# A nanobody against FeoA, side chain by side chain

A glutamate stands in a loop of this FeoA family protein from Thermodesulfobacteriota, offering a negative charge right beside an exposed leucine and a glycine. That patch lay at the centre of the site for a nanobody (VHH).

Target sequence: MKRMSLADLQRGKKYLITGYRETVSGYGDKLFKMGFVEGTPVQLAPVALKDPVVVEVRGSRIALRKNEAQLVYVKEVSDA

Starting nanobody: QVQLQESGGGLVQPGGSLRLSCAASGRIFSVDYASWFRQAPGKEREFVAVAGRNEDSSFYADSVQGRFTVSRDDAKNTVYLQMNSLKPEDTAVYYCAIIREDENGKLLRYWGQGTQVTVSS

Computed backbone of the complex, before any changes:
Amino acid sequence: MKRMSLADLQRGKKYLITGYRETVSGYGDKLFKMGFVEGTPVQLAPVALKDPVVVEVRGSRIALRKNEAQLVYVKEVSDA
Amino acid sequence: QVQLQESGGGLVQPGGSLRLSCAASGRIFSVDYASWFRQAPGKEREFVAVAGRNEDSSFYADSVQGRFTVSRDDAKNTVYLQMNSLKPEDTAVYYCAIIREDENGKLLRYWGQGTQVTVSS
């Protein structure tokens, strides 16, 4: 039952943020301010890099190291 | 079958306000997320706002933050978008979307047909 994270995104697919791994460091507040909020659409940015992970969220490109990306949970969303 | 019907669009002067509604019908047992997108001519559909399961889970695109408010009334299966301080760049077709998790844990998104908002003097 491993949850998919921003580290697992595939190019060309669409995802929603579904939560964060619980942390005691307050890093969740930083993720929130960056736009990683539950229900927000996210996808891989169209760049060639795989580390850092570059994602598009609310119209901005944000680079995350893999260990940061692993803290942000996602689910793939399909059109019905 | 889930069907979404937007309403409340129209022509408004800069600085004006509109309230969009999105009524959902069909077999809807729960809605996990409710959102609004918009598409201006010649542009890709862009995210505007999302209302999650709780009141504290609303989130907005930078371009509308502080001017738009999303809300939902789950008893009526309706999503609202209050748009204040409208600008010409808000001109677009506005689409609502609802997202529910299916029995297999997959997120499915349902789109409305859109309602035109035009902000012009």

Numbering runs sequentially along each chain, without an antibody scheme. All structures were computed, and every change in binding reflects how a structure prediction model scored the interface, not a measurement.

At the start, the nanobody's Tyr33, in CDR1, lay against the target's Leu16, Glu38 and Gly39 and hydrogen-bonded to the glutamate. CDR2 and the framework covered the target's Val37, Thr40, Pro41 and Arg58, while CDR3 ran along its strand from Lys75 to Asp79. Each design was built on, and compared with, the best so far, called the reference.

## The central patch and the loops around it

The first design changed tyrosine 33 to serine, isoleucine 99 to valine and leucine 107 to glutamine, and it ranked far worse. All three original side chains had rested on the target's Leu16, so smaller or more polar replacements may have stripped away its hydrophobic cover. No reliable binding pose emerged to check this against.

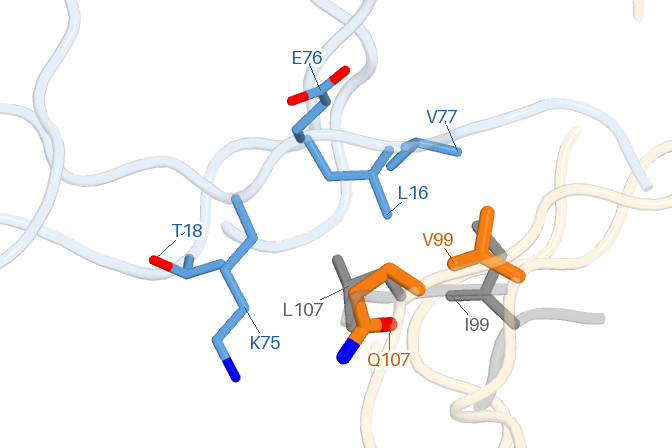
Leucine 107 to glutamine and isoleucine 99 to valine near the target's Leu16, Lys75 and Val77, with old side chains gray, new ones orange and target residues blue. In every panel, a dashed line is a polar contact in that particular model; the text goes by what most predictions agree on, which may be fewer bonds.

In CDR2, mutating glutamate 55 to proline, aspartate 56 to tryptophan and serine 57 to arginine was predicted to stabilize the complex, and this became the reference. Positions 55 and 56 made no consistent contact before or after. Ser57 had grazed the target's Glu38, whereas Arg57 brushed its Phe32 and Val37. Losing acidic residues near Glu38 may have helped, but such light contacts explain little.

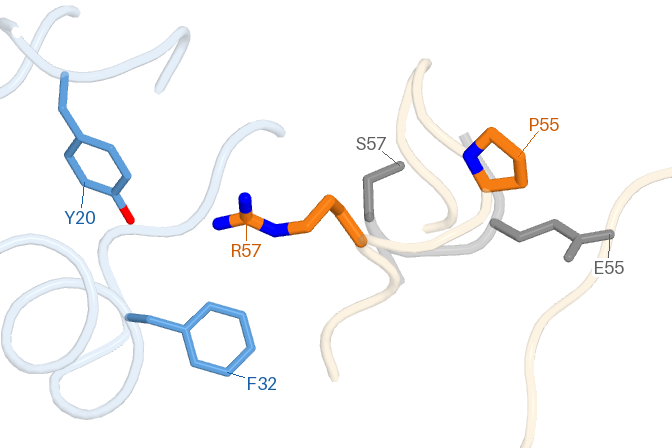
Serine 57 to arginine and glutamate 55 to proline, with the target's Tyr20 and Phe32.

Next came phenylalanine 59 to serine, leucine 107 to histidine and arginine 109 to lysine, and predicted binding was much weaker. In CDR2, Ser59 exchanged broad packing for a hydrogen bond to the target's Thr40. In CDR3, His107 lost contact with the target's Val77, and Lys109, though still positive, lost the salt bridge to its Asp79.

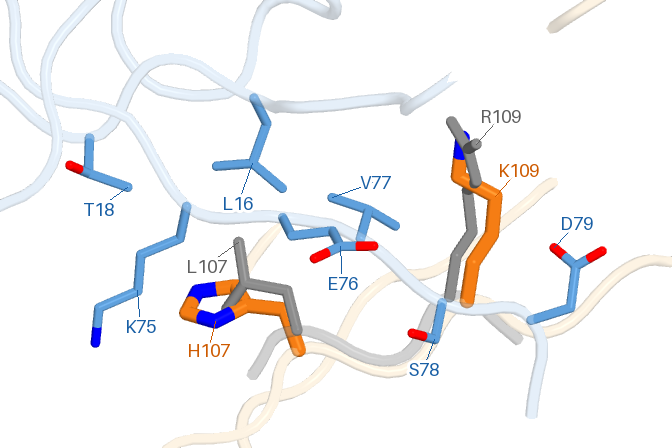
Leucine 107 to histidine and arginine 109 to lysine beside the target's Leu16 and Lys75 to Asp79.

Changing arginine 57 to glutamine, phenylalanine 59 to isoleucine and arginine 109 to tryptophan gave a design far inferior by the score. Gln57 fell out of contact, and Ile59 no longer reached the target's Gly35 or Thr40. Trp109 kept the backbone hydrogen bonds to the target's Ser78 and Ala80, but had no charge to pair with Asp79.

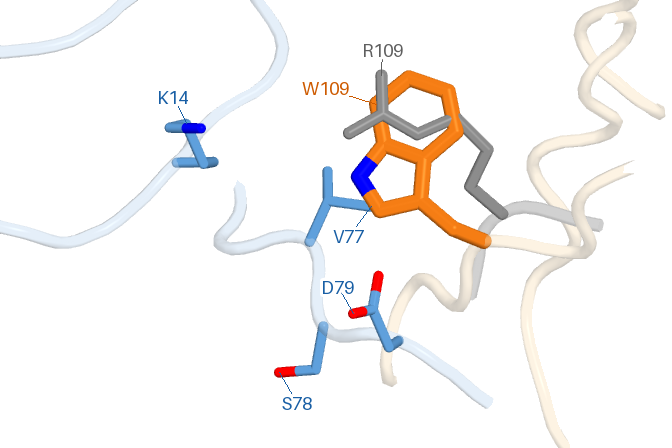
Arginine 109 to tryptophan, with the target's Lys14, Val77, Ser78 and Asp79.

With tyrosine 33 to isoleucine, glutamate 101 to glutamine and lysine 106 to alanine, predicted affinity was lower. Ile33 retained the target's Gly39 but lost Leu16 and Glu38. In CDR3, neutral Gln101 gave up the salt bridge to the target's Lys75, and Ala106 lost a faint contact with its Glu76.

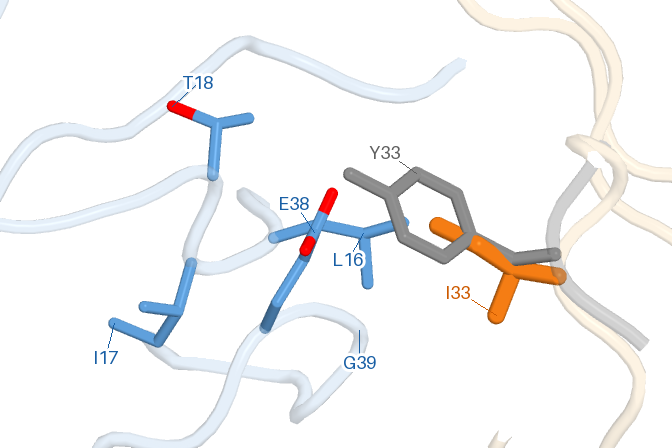
Tyrosine 33 to isoleucine, facing the target's Leu16, Glu38 and Gly39.

## CDR2 and the Thr40 side

Phenylalanine 59 to serine, on its own, ranked better and became the reference. The ring had lain across the target's Gly35, Val37, Thr40 and Arg58; serine kept Val37 and hydrogen-bonded to Thr40. The smaller residue apparently let the framework settle closer, since the nanobody's Phe47 now packed against Thr40 and Arg58, and its Asp62 gained a backbone hydrogen bond to Arg58. The earlier loss with Ser59 therefore probably came from His107, Lys109 or both.

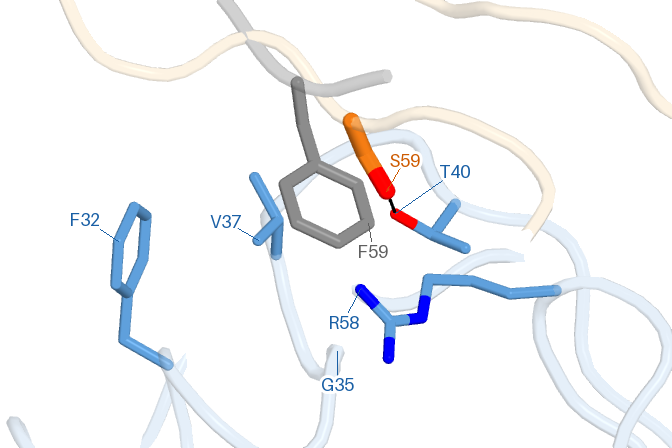
Phenylalanine 59 to serine among the target's Phe32, Gly35, Val37, Thr40 and Arg58.

Mutating the nanobody's serine 58 to threonine left predicted binding about the same, and the reference stood. Either residue only skimmed the target's Val37, so the added methyl group seemingly had little to press against.

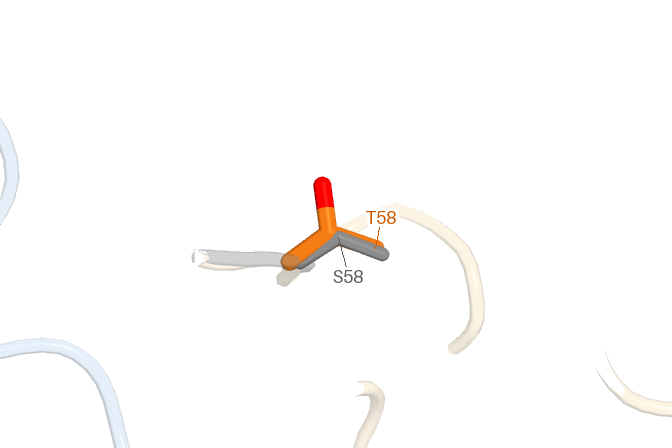
Serine 58 to threonine, with no target residue close enough to be drawn.

Serine 59 to lysine, glycine 105 to alanine and leucine 107 to asparagine together were predicted to destabilize the complex greatly. The model found no dependable pose. Lysine may have been too long for the pocket by the target's Thr40, and asparagine too polar for its Leu16 and Val77.

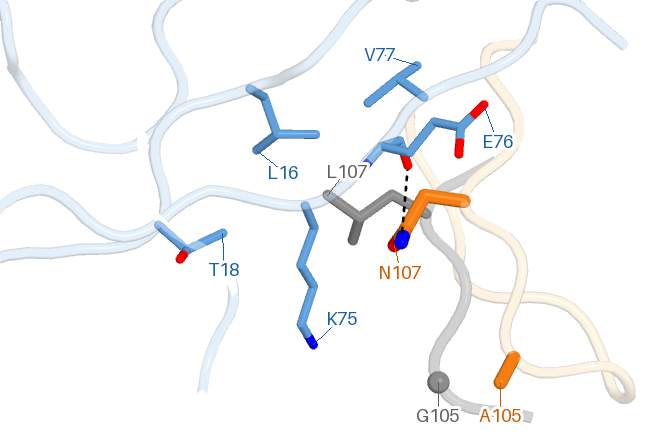
Leucine 107 to asparagine and glycine 105 to alanine, with the target's Leu16, Lys75 and Val77.

## CDR3 along the target's last strand

A design combining tyrosine 33 to phenylalanine, leucine 108 to arginine and arginine 109 to leucine ranked worse. Phe33 lacked the hydroxyl that had bonded to the target's Glu38, and it also lost Leu16. Arg108 gained a hydrogen bond to the target's Ser78, but did not take over the Asp79 salt bridge that Leu109 surrendered.

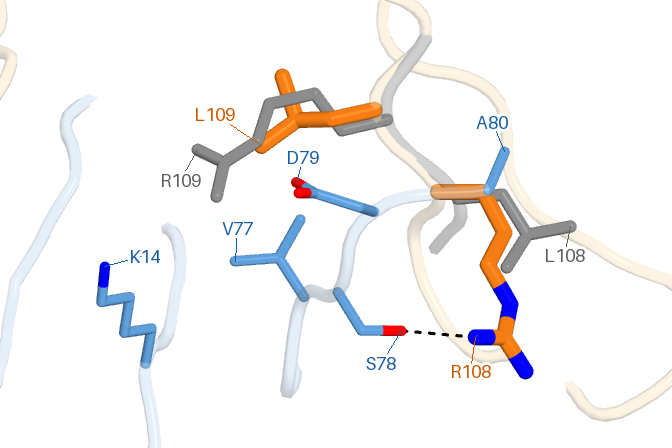
Arginine 109 to leucine and leucine 108 to arginine along the target's Val77 to Ala80.

Serine 58 to threonine returned alongside glutamate 103 to arginine and asparagine 104 to leucine, with no clear change in predicted affinity, so none was kept. Thr58 again grazed the target's Val37, and the two CDR3 positions stayed clear of the target, which may explain why even a charge reversal was tolerated. The framework's Phe37 lost its contact with the target's Pro41 at no evident cost.

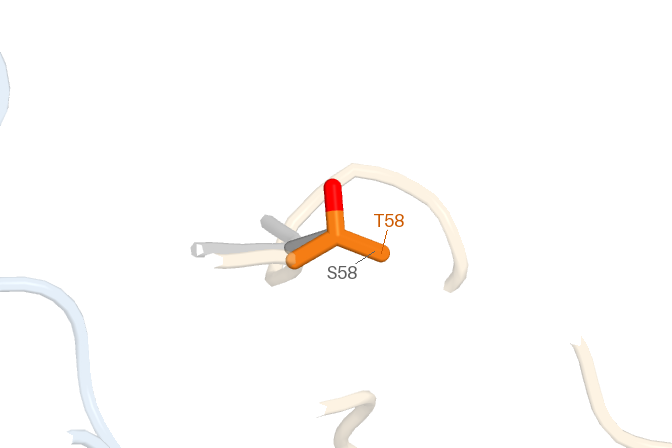
Serine 58 to threonine, without any target residue near enough to appear.

Predicted binding was far weaker after changing serine 58 to asparagine, isoleucine 99 to tryptophan and glycine 105 to tyrosine. Asn58 remained peripheral. Trp99 reached beyond the target's Leu16 to Val77, while the nanobody's Leu107 lost Val77, suggesting crowding. Tyr105 lost glycine's backbone hydrogen bond to the target's Lys75. New contacts, including a salt bridge from the nanobody's Arg57 to the target's Asp29, did not compensate.

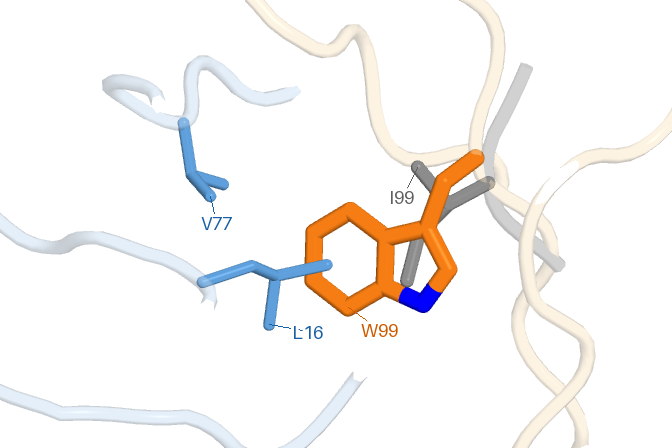
Isoleucine 99 to tryptophan, next to the target's Leu16 and Val77.

The combination of valine 50 to tyrosine, serine 58 to valine and arginine 109 to serine was far inferior by the score. In CDR2, Val58 lost touch with the target. Tyr50 moved from the target's Gly39 onto Thr40 and Pro41, possibly displacing the nanobody's Phe47, which lost Thr40. Ser109 hydrogen-bonded to the target's Asp79, but supplied neither arginine's charge nor its packing on Val77.

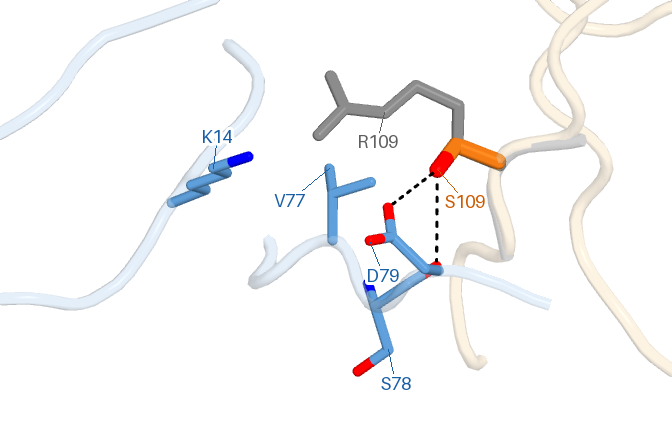
Arginine 109 to serine, with the target's Lys14, Val77, Ser78 and Asp79.

## Around Leu16 and Glu38

Mutating tyrosine 33 to glutamate, arginine 57 to threonine and arginine 109 to isoleucine made predicted affinity much lower. Glu33 put a negative charge beside the target's Glu38, a likely repulsion. Thr57 lost arginine's packing on the target's Phe32, and Ile109 kept Val77 but could not pair with Asp79.

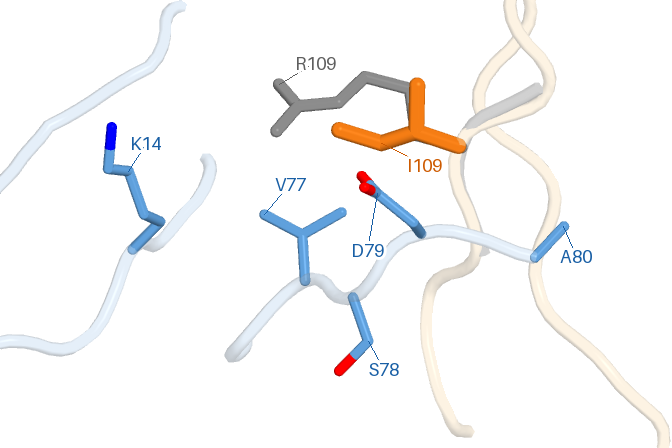
Arginine 109 to isoleucine, near the target's Lys14 and Val77 to Ala80.

Isoleucine 99 to valine, by itself, ranked about level with the reference and was not adopted. Valine, one carbon smaller, still packed against the target's Leu16. This suggests that the first design's loss owed more to Ser33 or Gln107.

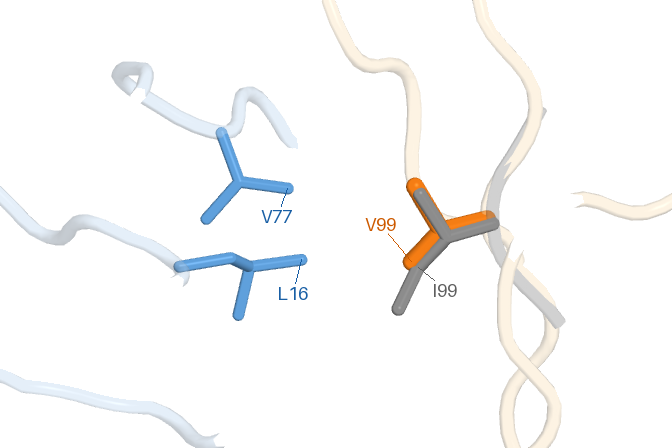
Isoleucine 99 to valine beside the target's Leu16 and Val77.

Tyrosine 33 to aspartate, serine 59 to tyrosine and leucine 107 to methionine were predicted to destabilize the complex severely. Without a trustworthy pose, the reasons are guesses: aspartate would face the like charge of the target's Glu38, and tyrosine would put bulk back by its Thr40.

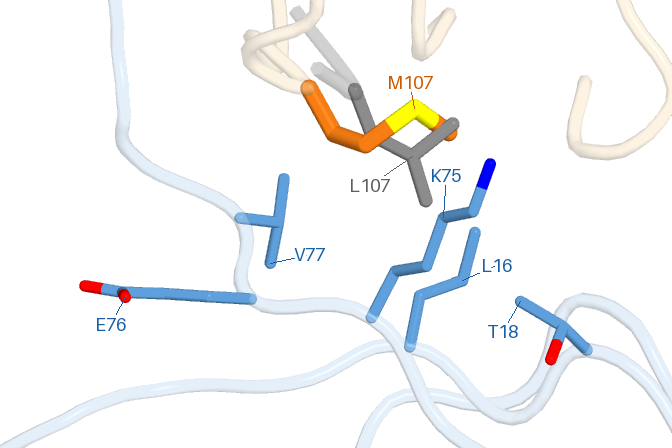
Leucine 107 to methionine, with the target's Leu16, Lys75 and Val77.

The design with tyrosine 33 to glycine, leucine 108 to histidine and tyrosine 110 to glycine ranked far worse. Gly33 left the central patch untouched, and Gly110 only brushed the target's Ala80, where the ring had packed. His108 gained a hydrogen bond to the target's Ser78, but the nanobody's Gly105 and Trp111 lost theirs to Lys75 and Asp79.

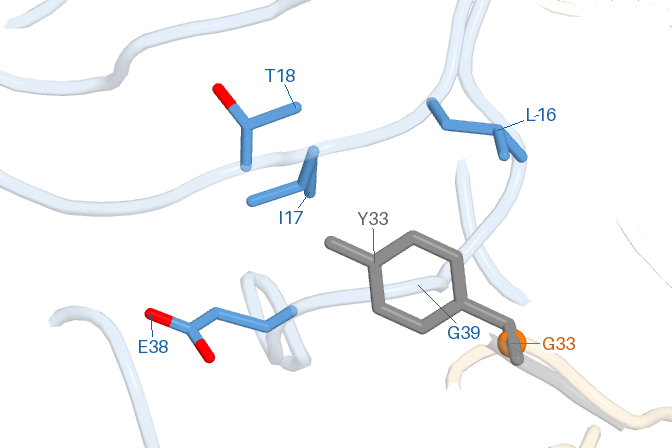
Tyrosine 33 to glycine, opposite the target's Leu16, Glu38 and Gly39.

## The rim and the Lys75 to Val77 stretch

Changing valine 31 to serine, glycine 105 to glutamine and leucine 108 to aspartate gave a design superior by the score, and it became the reference. Position 31, in CDR1, stayed away from the target. Gln105 kept the backbone hydrogen bond to the target's Lys75, and Asp108 skimmed its Ser78 and Ala80 as leucine had. These unchanged contacts do not explain the gain.

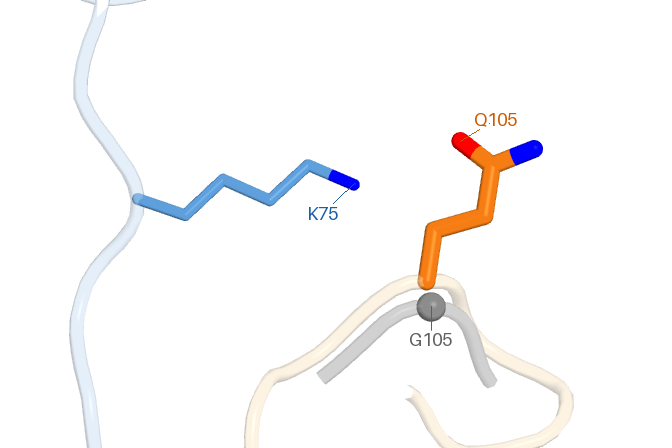
Glycine 105 to glutamine, with the target's Lys75.

With tyrosine 33 to isoleucine, arginine 53 to tyrosine and aspartate 108 to histidine, predicted binding was much weaker. Ile33 again held only the target's Gly39, and His108 stayed marginal. In CDR2, Arg53 had formed a salt bridge with the target's Glu38, whereas Tyr53 made no lasting contact. Leaving that glutamate without either partner was probably costly.

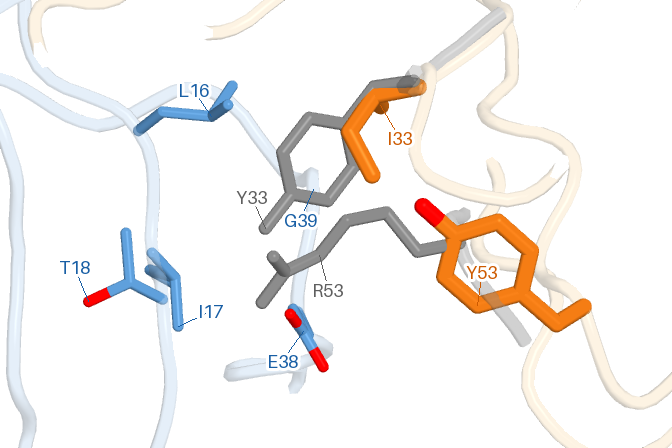
Tyrosine 33 to isoleucine and arginine 53 to tyrosine, near the target's Leu16, Glu38 and Gly39.

Leucine 107 to valine left predicted affinity essentially unchanged, so leucine stayed. Valine covered the same target residues, Leu16, Lys75 and Val77, and added a backbone hydrogen bond to Glu76. The nanobody's Gln105 shifted its backbone bond from Lys75 to Glu76. A smaller branched hydrophobe apparently sufficed here.

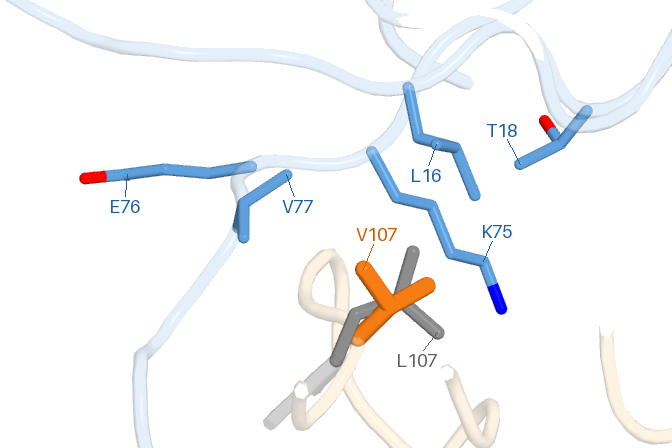
Leucine 107 to valine, with the target's Leu16, Lys75, Glu76 and Val77.

## What this target wants

The best design carried Ser31, Pro55, Trp56, Arg57, Ser59, Gln105 and Asp108. It ranked far better than the start, with a confidently predicted interface.

Final nanobody: QVQLQESGGGLVQPGGSLRLSCAASGRIFSSDYASWFRQAPGKEREFVAVAGRNPWRSSYADSVQGRFTVSRDDAKNTVYLQMNSLKPEDTAVYYCAIIREDENQKLDRYWGQGTQVTVSS

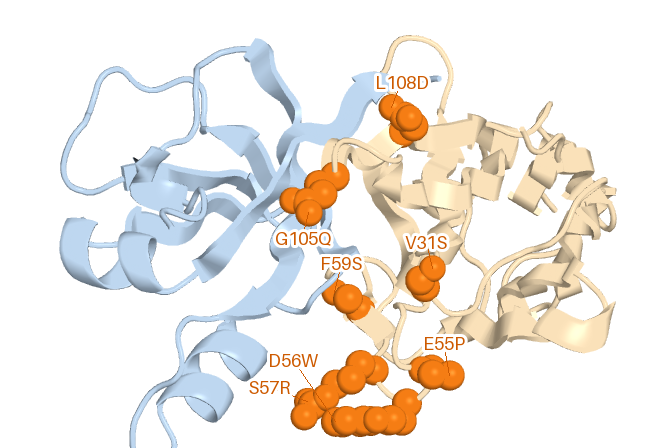
The final complex, with the target pale blue, the nanobody pale orange and side chains that differ from the start as orange spheres.

At the centre, the predictions favor tyrosine at nanobody position 33, covering the target's Leu16 and Gly39 and hydrogen-bonding to Glu38, with Arg53 supplying a countercharge. Along CDR3 they favor Glu101 opposite the target's Lys75, and Arg109 packing on its Val77 and pairing with Asp79. Backbone bonds from positions 107 and 109 hold the strand, while Tyr110 and Trp111 cover its end. Every design that replaced Tyr33 or Arg109 ranked lower, though always with other mutations present.

The target's Leu16 appears to suit modest, branched hydrophobes: isoleucine or valine at 99, and leucine or valine at 107. Beside its Thr40, the predictions favor a small hydrogen-bonding serine at 59, the only improvement traced to a single mutation, which seems to leave room for the framework's Phe47 and Asp62.

The predictions argue, mostly from combined mutations, against acids at 33, polar residues at 107, bulky rings at 50, 59 or 99, and anything that gives up the salt bridge to the target's Asp79.